# Nanobody mutations against a Thermococcus HPr domain-containing protein

Target, an HPr domain-containing protein from Thermococcus: MKIRKKVVVKNPEGLHARPASELVKALLGVSSEVYIVYKGMKANAKSILNILSLGVDPGAEVEVIVSGEDAEKVIEIVEGILDGEAKK

Starting nanobody (both chains numbered sequentially): QVQLVESGGGLVQAGGSLRLSCAASGRTDSIVLMAWFRQAPGKEREFVAAVFRSGRTFYADSVKGRFTISRDNAKNTVFLQMNSLKPEDTAVYYCAALVGYPAGGYIFFEEYWGQGTQVTVSS

Backbone model:
Amino acid sequence: MKIRKKVVVKNPEGLHARPASELVKALLGVSSEVYIVYKGMKANAKSILNILSLGVDPGAEVEVIVSGEDAEKVIEIVEGILDGEAKK
Amino acid sequence: QVQLVESGGGLVQAGGSLRLSCAASGRTDSIVLMAWFRQAPGKEREFVAAVFRSGRTFYADSVKGRFTISRDNAKNTVFLQMNSLKPEDTAVYYCAALVGYPAGGYIFFEEYWGQGTQVTVSS
């Protein structure tokens, strides 16, 4: 199963060090492949270095691509972090 | 292909300072960021600090205010100045570089890692 979704990053920290770390931690043990696409760059969301390299600031729109059996659940986890809800 | 060599590790007393260096060689023109990670025995490798080619920096909360990452663009070298060291900072410190490459209409990233340098902080 493959889900592609455009998401505006509402997290006030964008996808910098702390939200990037939260994303990688949330994806530990997830079997689905997860990519974030921004300005023609396709970053492995399970790698903090990949995410940081995108330079995603608050308000930017990214495309999230999830491929795997649990893609619907995984996309919701990613959206929550991009939206700034991961603290809960 | 990129090679990374760390140096500057050693034994230091708590409250002391060390400066780590990482020299990059090979195809360094495609490096988009360089970073430091660390791994203590029995723990997962954790992010410490990163610096982009632009000079923009990021730090883990545990080291913010004590550690400073910097780079010398002319020599493709990144440094980690570690002040106010604590026993909890004891770890092998790894340098990493992220290289961008085009594939399938996108820019993808490949990670390169150094061999690590030991930092030991005694109480």
């Amino acid at each position: 199963m493959k889900i592609r979704k455009k998401v505006v990053v509402k997290n006030p920290e964008g996808l910098h060090a702390r939200p990037a770390s939260e994303l990688v931690k949330a994806l530990l043990g997830v079997s689905s492949e997860v990519y974030i696409v921004y300005k023609g760059m396709k970053a492995n969301a399970k790698s903090i270095l990949n995410i940081l390299s995108l330079g995603v600031d608050p308000g930017a729109e990214v495309e999230v691509i999830v491929s795997g059996e649990d893609a619907e659940k995984v996309i919701e986890i990613v959206e929550g972090i991009l939206d700034g809800e991961a603290k809960k | 292909q990129v090679q990374l060599v760390e140096s500057g590790g050693g034994l230091v007393q708590a409250g002391g300072s060390l400066r780590l260096s990482c020299a990059a060689s090979g195809r360094t023109d495609s490096i988009v960021l360089m970073a430091w990670f660390r791994q203590a025995p029995g723990k997962e490798r954790e992010f410490v600090a990163a610096v982009f080619r632009s000079g923009r920096t990021f730090y883990a909360d545990s080291v913010k205010g004590r550690f400073t990452i910097s780079r010398d663009n002319a020599k493709n070298t990144v440094f980690l100045q570690m002040n106010s060291l604590k026993p909890e900072d004891t770890a092998v410190y790894y340098c990493a570089a992220l290289v961008g490459y085009p594939a399938g209409g996108y820019i993808f990233f490949e990670e390169y890692w150094g061999q690590g340098t030991q930092v030991t902080v005694s109480s």

All structures and binding outcomes here were computed, and none was measured in an assay.

## Step 1: F58L/F108D

The binder's F58, in CDR2, lay against target H16, and F108, in CDR3, against target K42. Replacing both was predicted to be neutral, so the starting design remained the incumbent. L58 and D108 only grazed the target, suggesting that neither ring was essential.

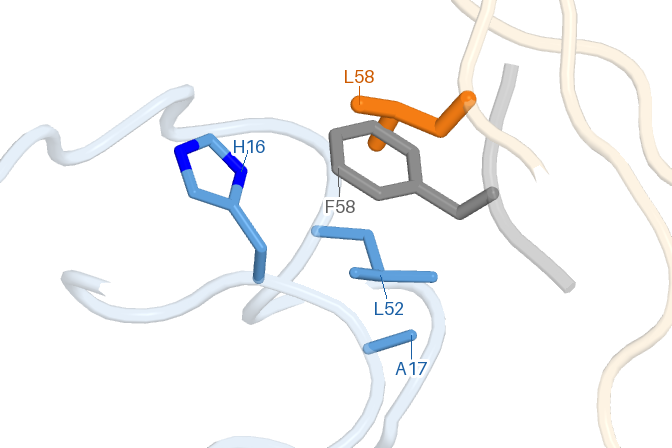
F58L with target H16, A17 and L52; close-ups show old side chains gray, new ones orange and target residues blue. In every panel, a dashed line is a polar contact in that particular model; a bond that most other predictions lack is treated as absent in the text.

## Step 2: I107Y/F109Q

In CDR3, I107 touched target M41 and made backbone hydrogen bonds to G40 and K42, while F109 rested on target M41, A43, N50 and S53. The pair was predicted to diminish binding and was dropped. Y107 kept its predecessor's contacts, but Q109 traded packing for hydrogen bonds to target N50 and S53, probably a poor exchange on this partly nonpolar patch.

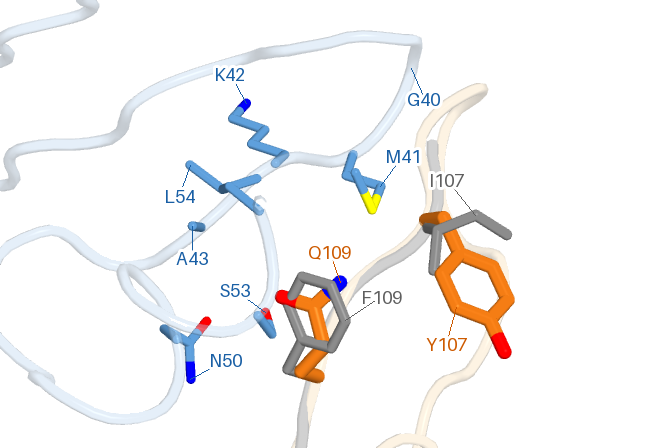
I107Y/F109Q with target G40 to A43, N50, S53 and L54.

## Step 3: Y106W/I107F

Y106 of CDR3 covered target V37 and K42, and I107 ran along target G40 to K42. With both enlarged, the nanobody was expected to be a weaker binder, and the incumbent stayed. The existing contacts survived and W106 also reached target G40, which left the decline unexplained.

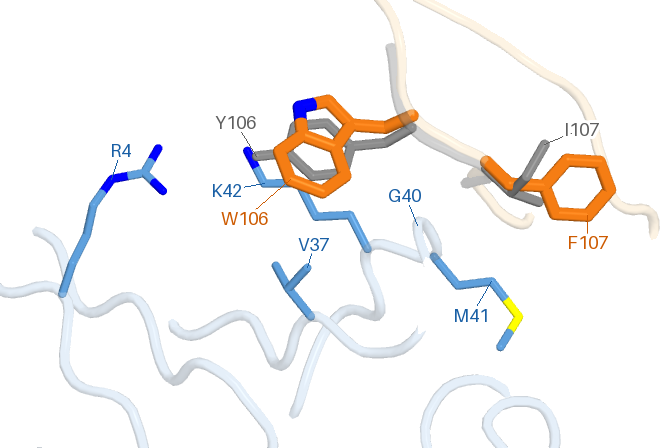
Y106W/I107F with target R4, V37 and G40 to K42.

## Step 4: S30N/L33I

In CDR1, S30 had no stable contact and L33 touched target L52. These mutations were predicted to boost binding and gave a new incumbent. N30 stayed off the target, while I33 spread across target L49, L52 and S53. Branching near the backbone may fit this helix better, although neither mutation was tested alone.

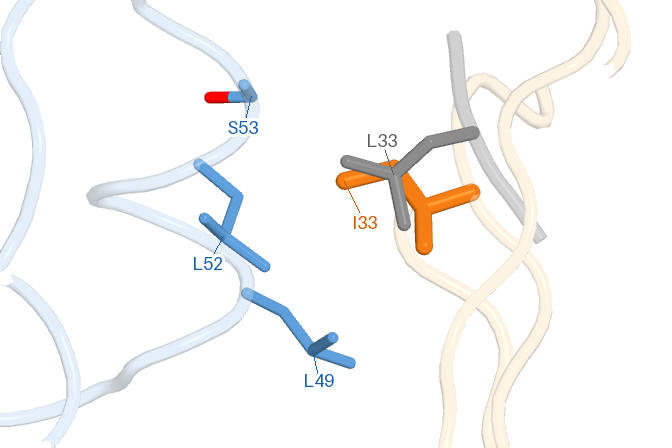
L33I with target L49, L52 and S53.

## Step 5: F108E

The binder's F108 leaned on target K42. Glutamate there was predicted to be neutral and was not adopted. E108 still lay against the lysine, but the opposite charges formed no salt bridge.

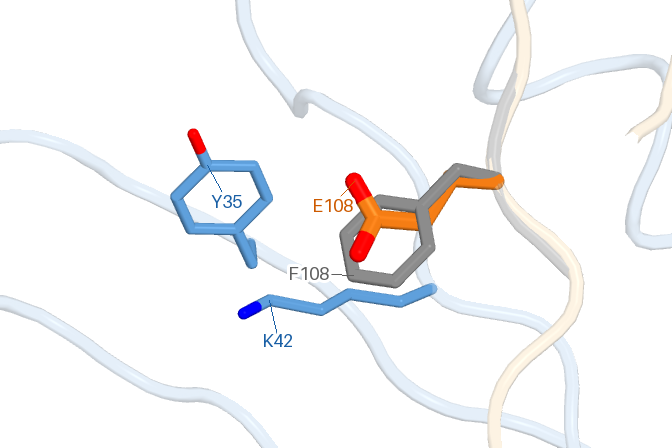
F108E with target Y35 and K42.

## Step 6: Y106H/F108G

Y106 now spanned target V37, G40 and K42, with F108 also on K42. Shrinking both was predicted to be deleterious, and the incumbent held. H106 lost target V37, and G108 hardly reached K42. Since position 108 had tolerated other residues, the smaller ring at 106 was a plausible cause, though glycine may also have loosened the loop.

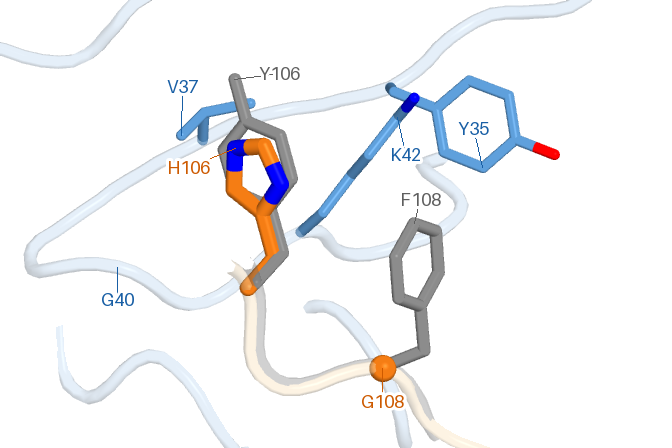
Y106H/F108G with target Y35, V37, G40 and K42.

## Step 7: F58H/L98G

F58 contacted target H16, A17 and L52, and L98, in CDR3, contacted target L49. The double mutant was expected to be a stronger binder and became the incumbent. H58 had no lasting contact, and G98 just brushed target L49 and S53. Meanwhile, the binder's F52 and R56 reached target G55, so removing bulk may have let the nanobody settle differently.

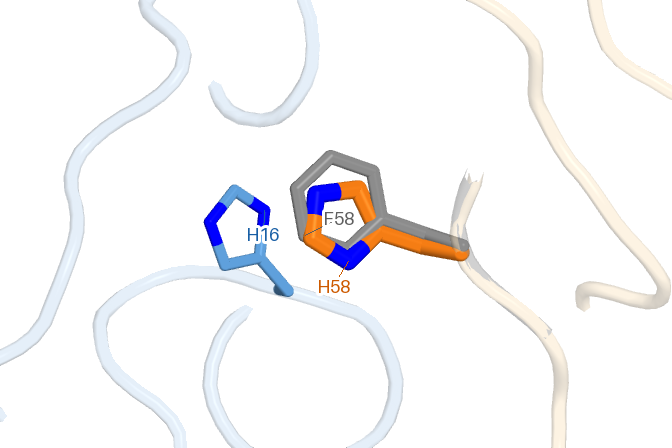
F58H near target H16, with the old binder laid onto the new pose.

## Step 8: A97W/G98L

The CDR3 residues A97 and G98 both skimmed target L49, with G98 also near S53. Enlarging them was predicted to diminish binding sharply, and the pair was discarded. L98 regained target L49, but W97 found no stable partner, and CDR2 lost its contacts with target G55 and D57. The added bulk probably disturbed the fit.

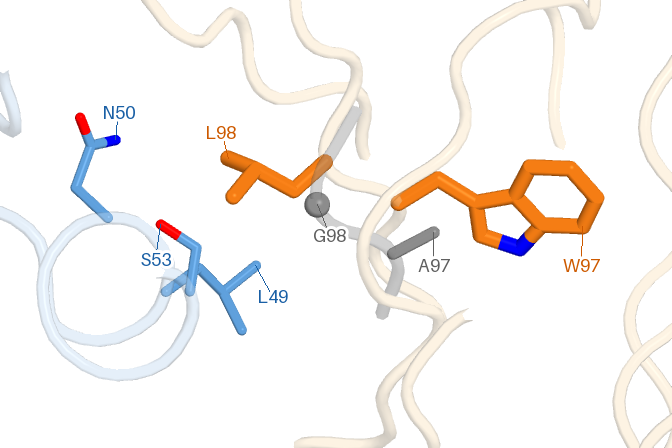
A97W/G98L with target L49, N50 and S53.

## Step 9: R53K

The binder's R53, in CDR2, made no persistent contact. The predicted effect of lysine was neutral, leaving the incumbent in place. K53 kept the positive charge and likewise stayed clear of the target.

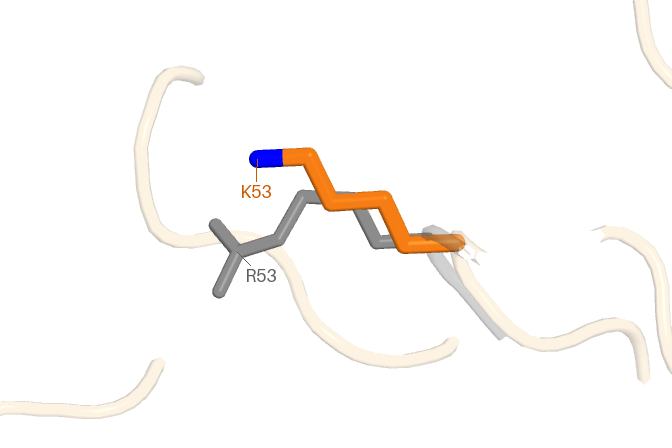
R53K, with no target residue close enough to draw.

## Step 10: F52I/I107R

F52 of CDR2 rested on target G55, and I107 adjoined target G40 to K42. Together the mutations were predicted to leave binding unchanged and were not kept. I52 made only glancing contacts. R107 preserved the backbone hydrogen bonds and the contact with target M41, consistent with this position working mainly through its backbone.

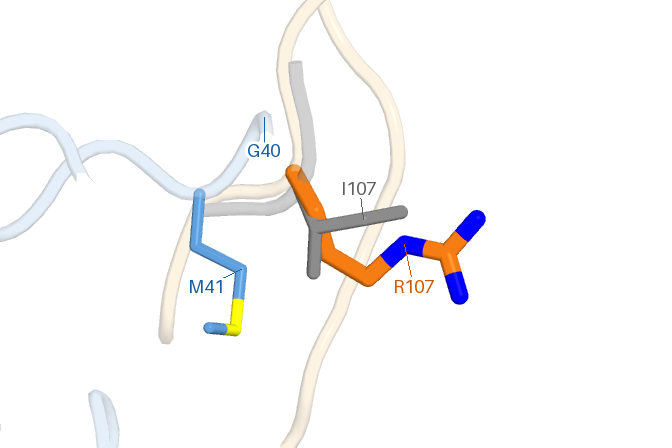
I107R with target G40 and M41.

## Step 11: R56K

R56, in CDR2, hydrogen-bonded to the backbone of target G55 and formed a salt bridge with target D57. Lysine was predicted to be neutral, so arginine stayed. K56 retained only the salt bridge, suggesting that the hydrogen bond mattered little.

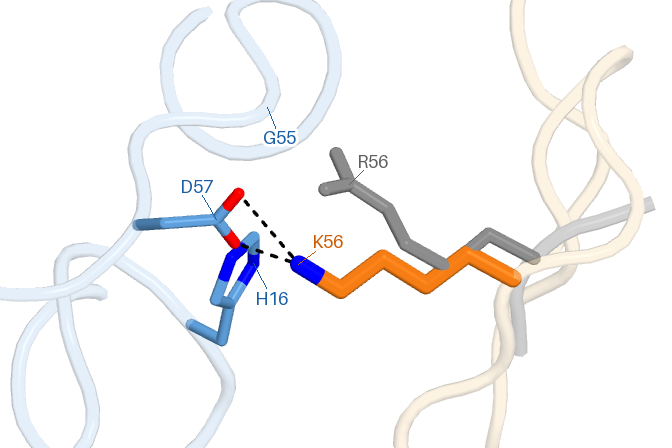
R56K with target H16, G55 and D57.

## Step 12: H58F

The binder's H58 had no consistent target contact. Restoring phenylalanine was expected to give neither a stronger nor a weaker binder, and H58 was retained. F58 returned to target H16 without evident benefit, which pointed to L98G as the likelier source of the gain in step 7.

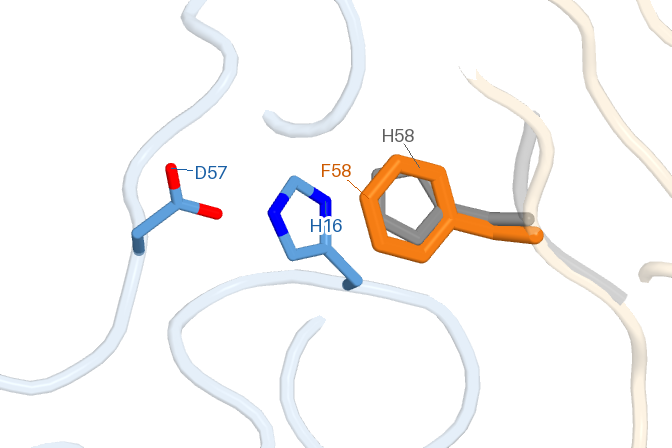
H58F with target H16 and D57.

## Step 13: F52S

The binder's F52 still sat against target G55. Serine was predicted to be beneficial, and this variant took over as incumbent. S52 had no stable contact itself, but the binder's I33, F47 and H58 gained packing on target L49, I48 and L52, respectively. Isoleucine had allowed the same contacts in step 10 without a gain, so serine's small size or polarity may also have mattered.

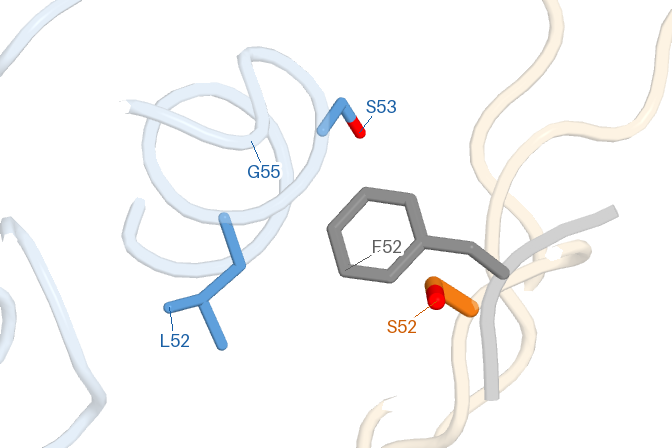
F52S with target L52, S53 and G55.

## Step 14: G98L

G98 lay at the edge of contact with target L49 and S53. On its own, leucine was predicted to diminish binding, so glycine stayed. L98 pressed on target L49 and N50, but the binder's F109 lost target L54 and a backbone hydrogen bond to N50, and its V32 lost target S53. Leucine seemed to hold more useful neighbors away from the helix.

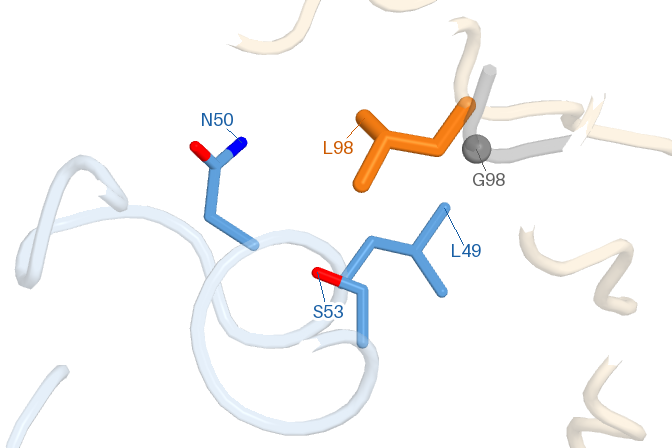
G98L with target L49, N50 and S53.

## Step 15: S52T

The binder's S52 had no regular target partner. Threonine was predicted to be neutral and was not carried forward. T52 also stayed off the target, as though either small hydroxyl side chain would serve.

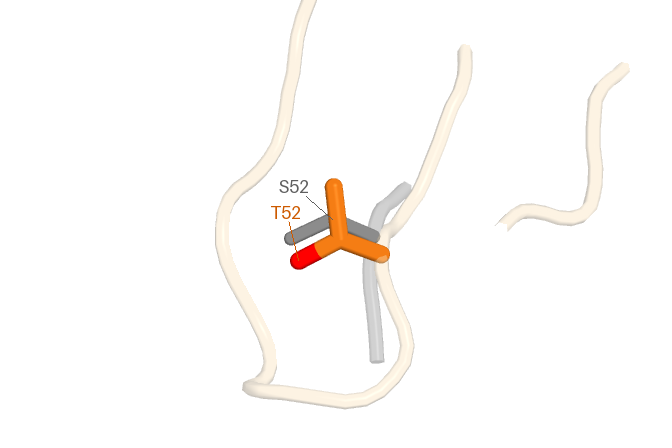
S52T, with no target residue close enough to draw.

## Step 16: F109M

F109 nestled among target M41, A43, N50, S53 and L54, with a backbone hydrogen bond to N50. The methionine variant was expected to be a weaker binder and was set aside. M109 touched only target L49 and N50. Hydrophobicity alone was apparently insufficient, as a flexible chain could not cover the surface that the flat ring had.

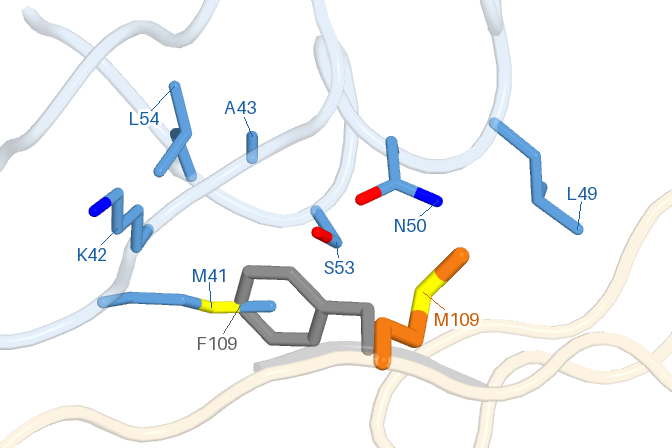
F109M with target M41 to A43, L49, N50, S53 and L54.

## Step 17: S54G/R56K

In CDR2, S54 had no stable contact, and R56 now hydrogen-bonded to the backbone of target E13. No change in binding was predicted for the pair, and the incumbent stood. G54 remained out of contact and K56 only skirted target E13, V56 and D57, suggesting that this edge contributed little.

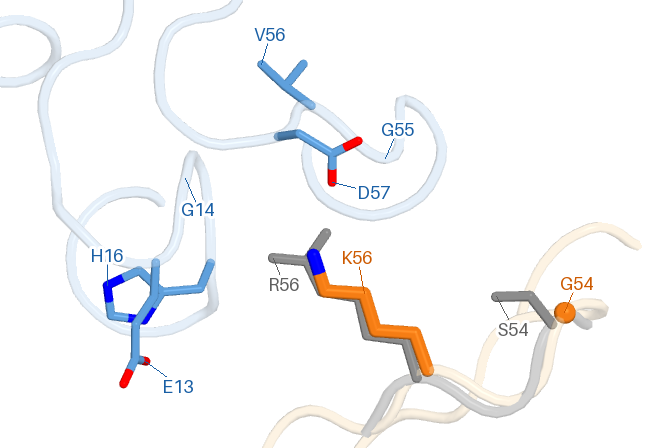
S54G/R56K with target E13, G14, H16 and G55 to D57.

## Step 18: Y106A/F109G

Y106 covered target V37, G40 and K42, while F109 bridged the target's M41 strand and N50 helix. Removing both rings was predicted to be severely deleterious, and the variant was rejected. A106 scarcely touched the target, G109 lost contact, and the binder's I107 lost its backbone hydrogen bonds. The rings probably held that backbone in place, though their individual roles were not separated.

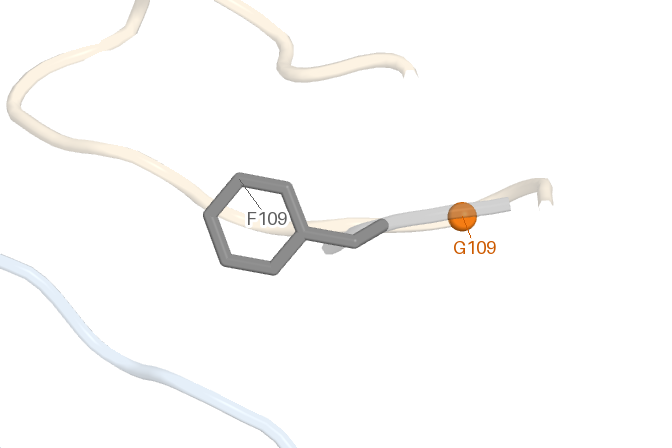
F109G, with the old binder laid onto the new pose and no target residue close enough to draw.

## Step 19: I107V

I107 touched target M41 and paired with the backbone of target G40 and K42. Valine was predicted to be neutral, so isoleucine remained. V107 preserved these interactions, again suggesting that the backbone mattered more than side-chain length.

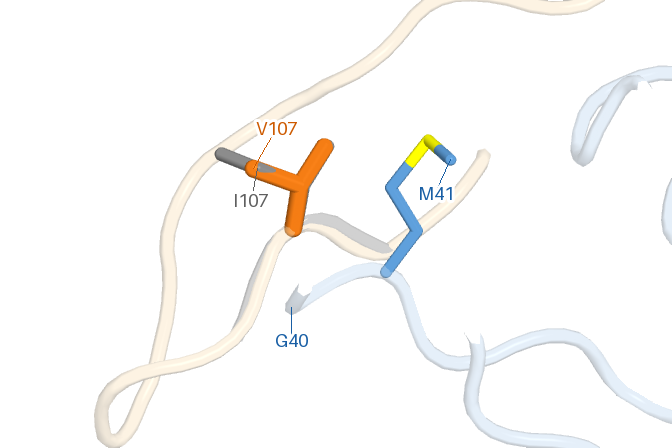
I107V with target G40 and M41.

## The final design and what the target favors

The best design was the incumbent from step 13, carrying S30N/L33I/F52S/F58H/L98G. It was expected to be a much stronger binder than the starting nanobody, and its interface was modelled with confidence.

Final sequence: QVQLVESGGGLVQAGGSLRLSCAASGRTDNIVIMAWFRQAPGKEREFVAAVSRSGRTHYADSVKGRFTISRDNAKNTVFLQMNSLKPEDTAVYYCAAGVGYPAGGYIFFEEYWGQGTQVTVSS

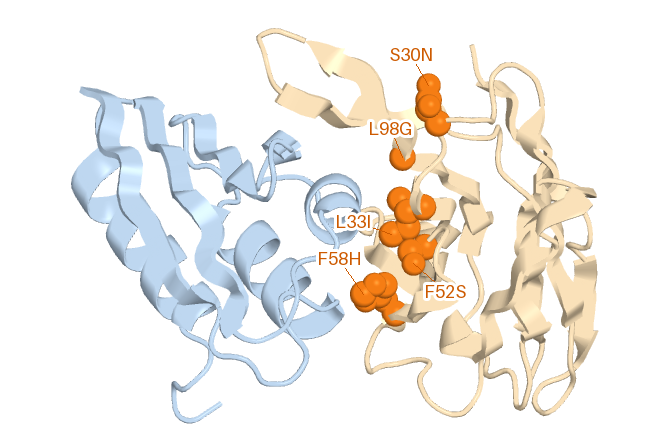
The final complex, with the target pale blue, the binder pale orange and side chains that differ from the start as orange spheres.

The predictions favor a CDR3 that pairs its backbone at position 107 with target G40 and K42, flanked by aromatic rings. Phenylalanine suits position 109, between the target's strand and helix, and tyrosine suits 106, over target V37 and K42, although 106 was only mutated in pairs. On the helix, nonpolar I33, F37 and F47 of the binder cover target I48, L49 and L52, while its E111 hydrogen-bonds to target S47 and N50. The framework residues and E111 were never varied.

The predictions also favor leaving room, with glycine at binder position 98 and serine or threonine at 52. Positions 53, 54, 56, 58, 107 and 108 tolerated some substitutions without predicted gain. They argue against replacing F109, adding bulk at 97 and 98, or placing large aromatics at 106 and 107 together.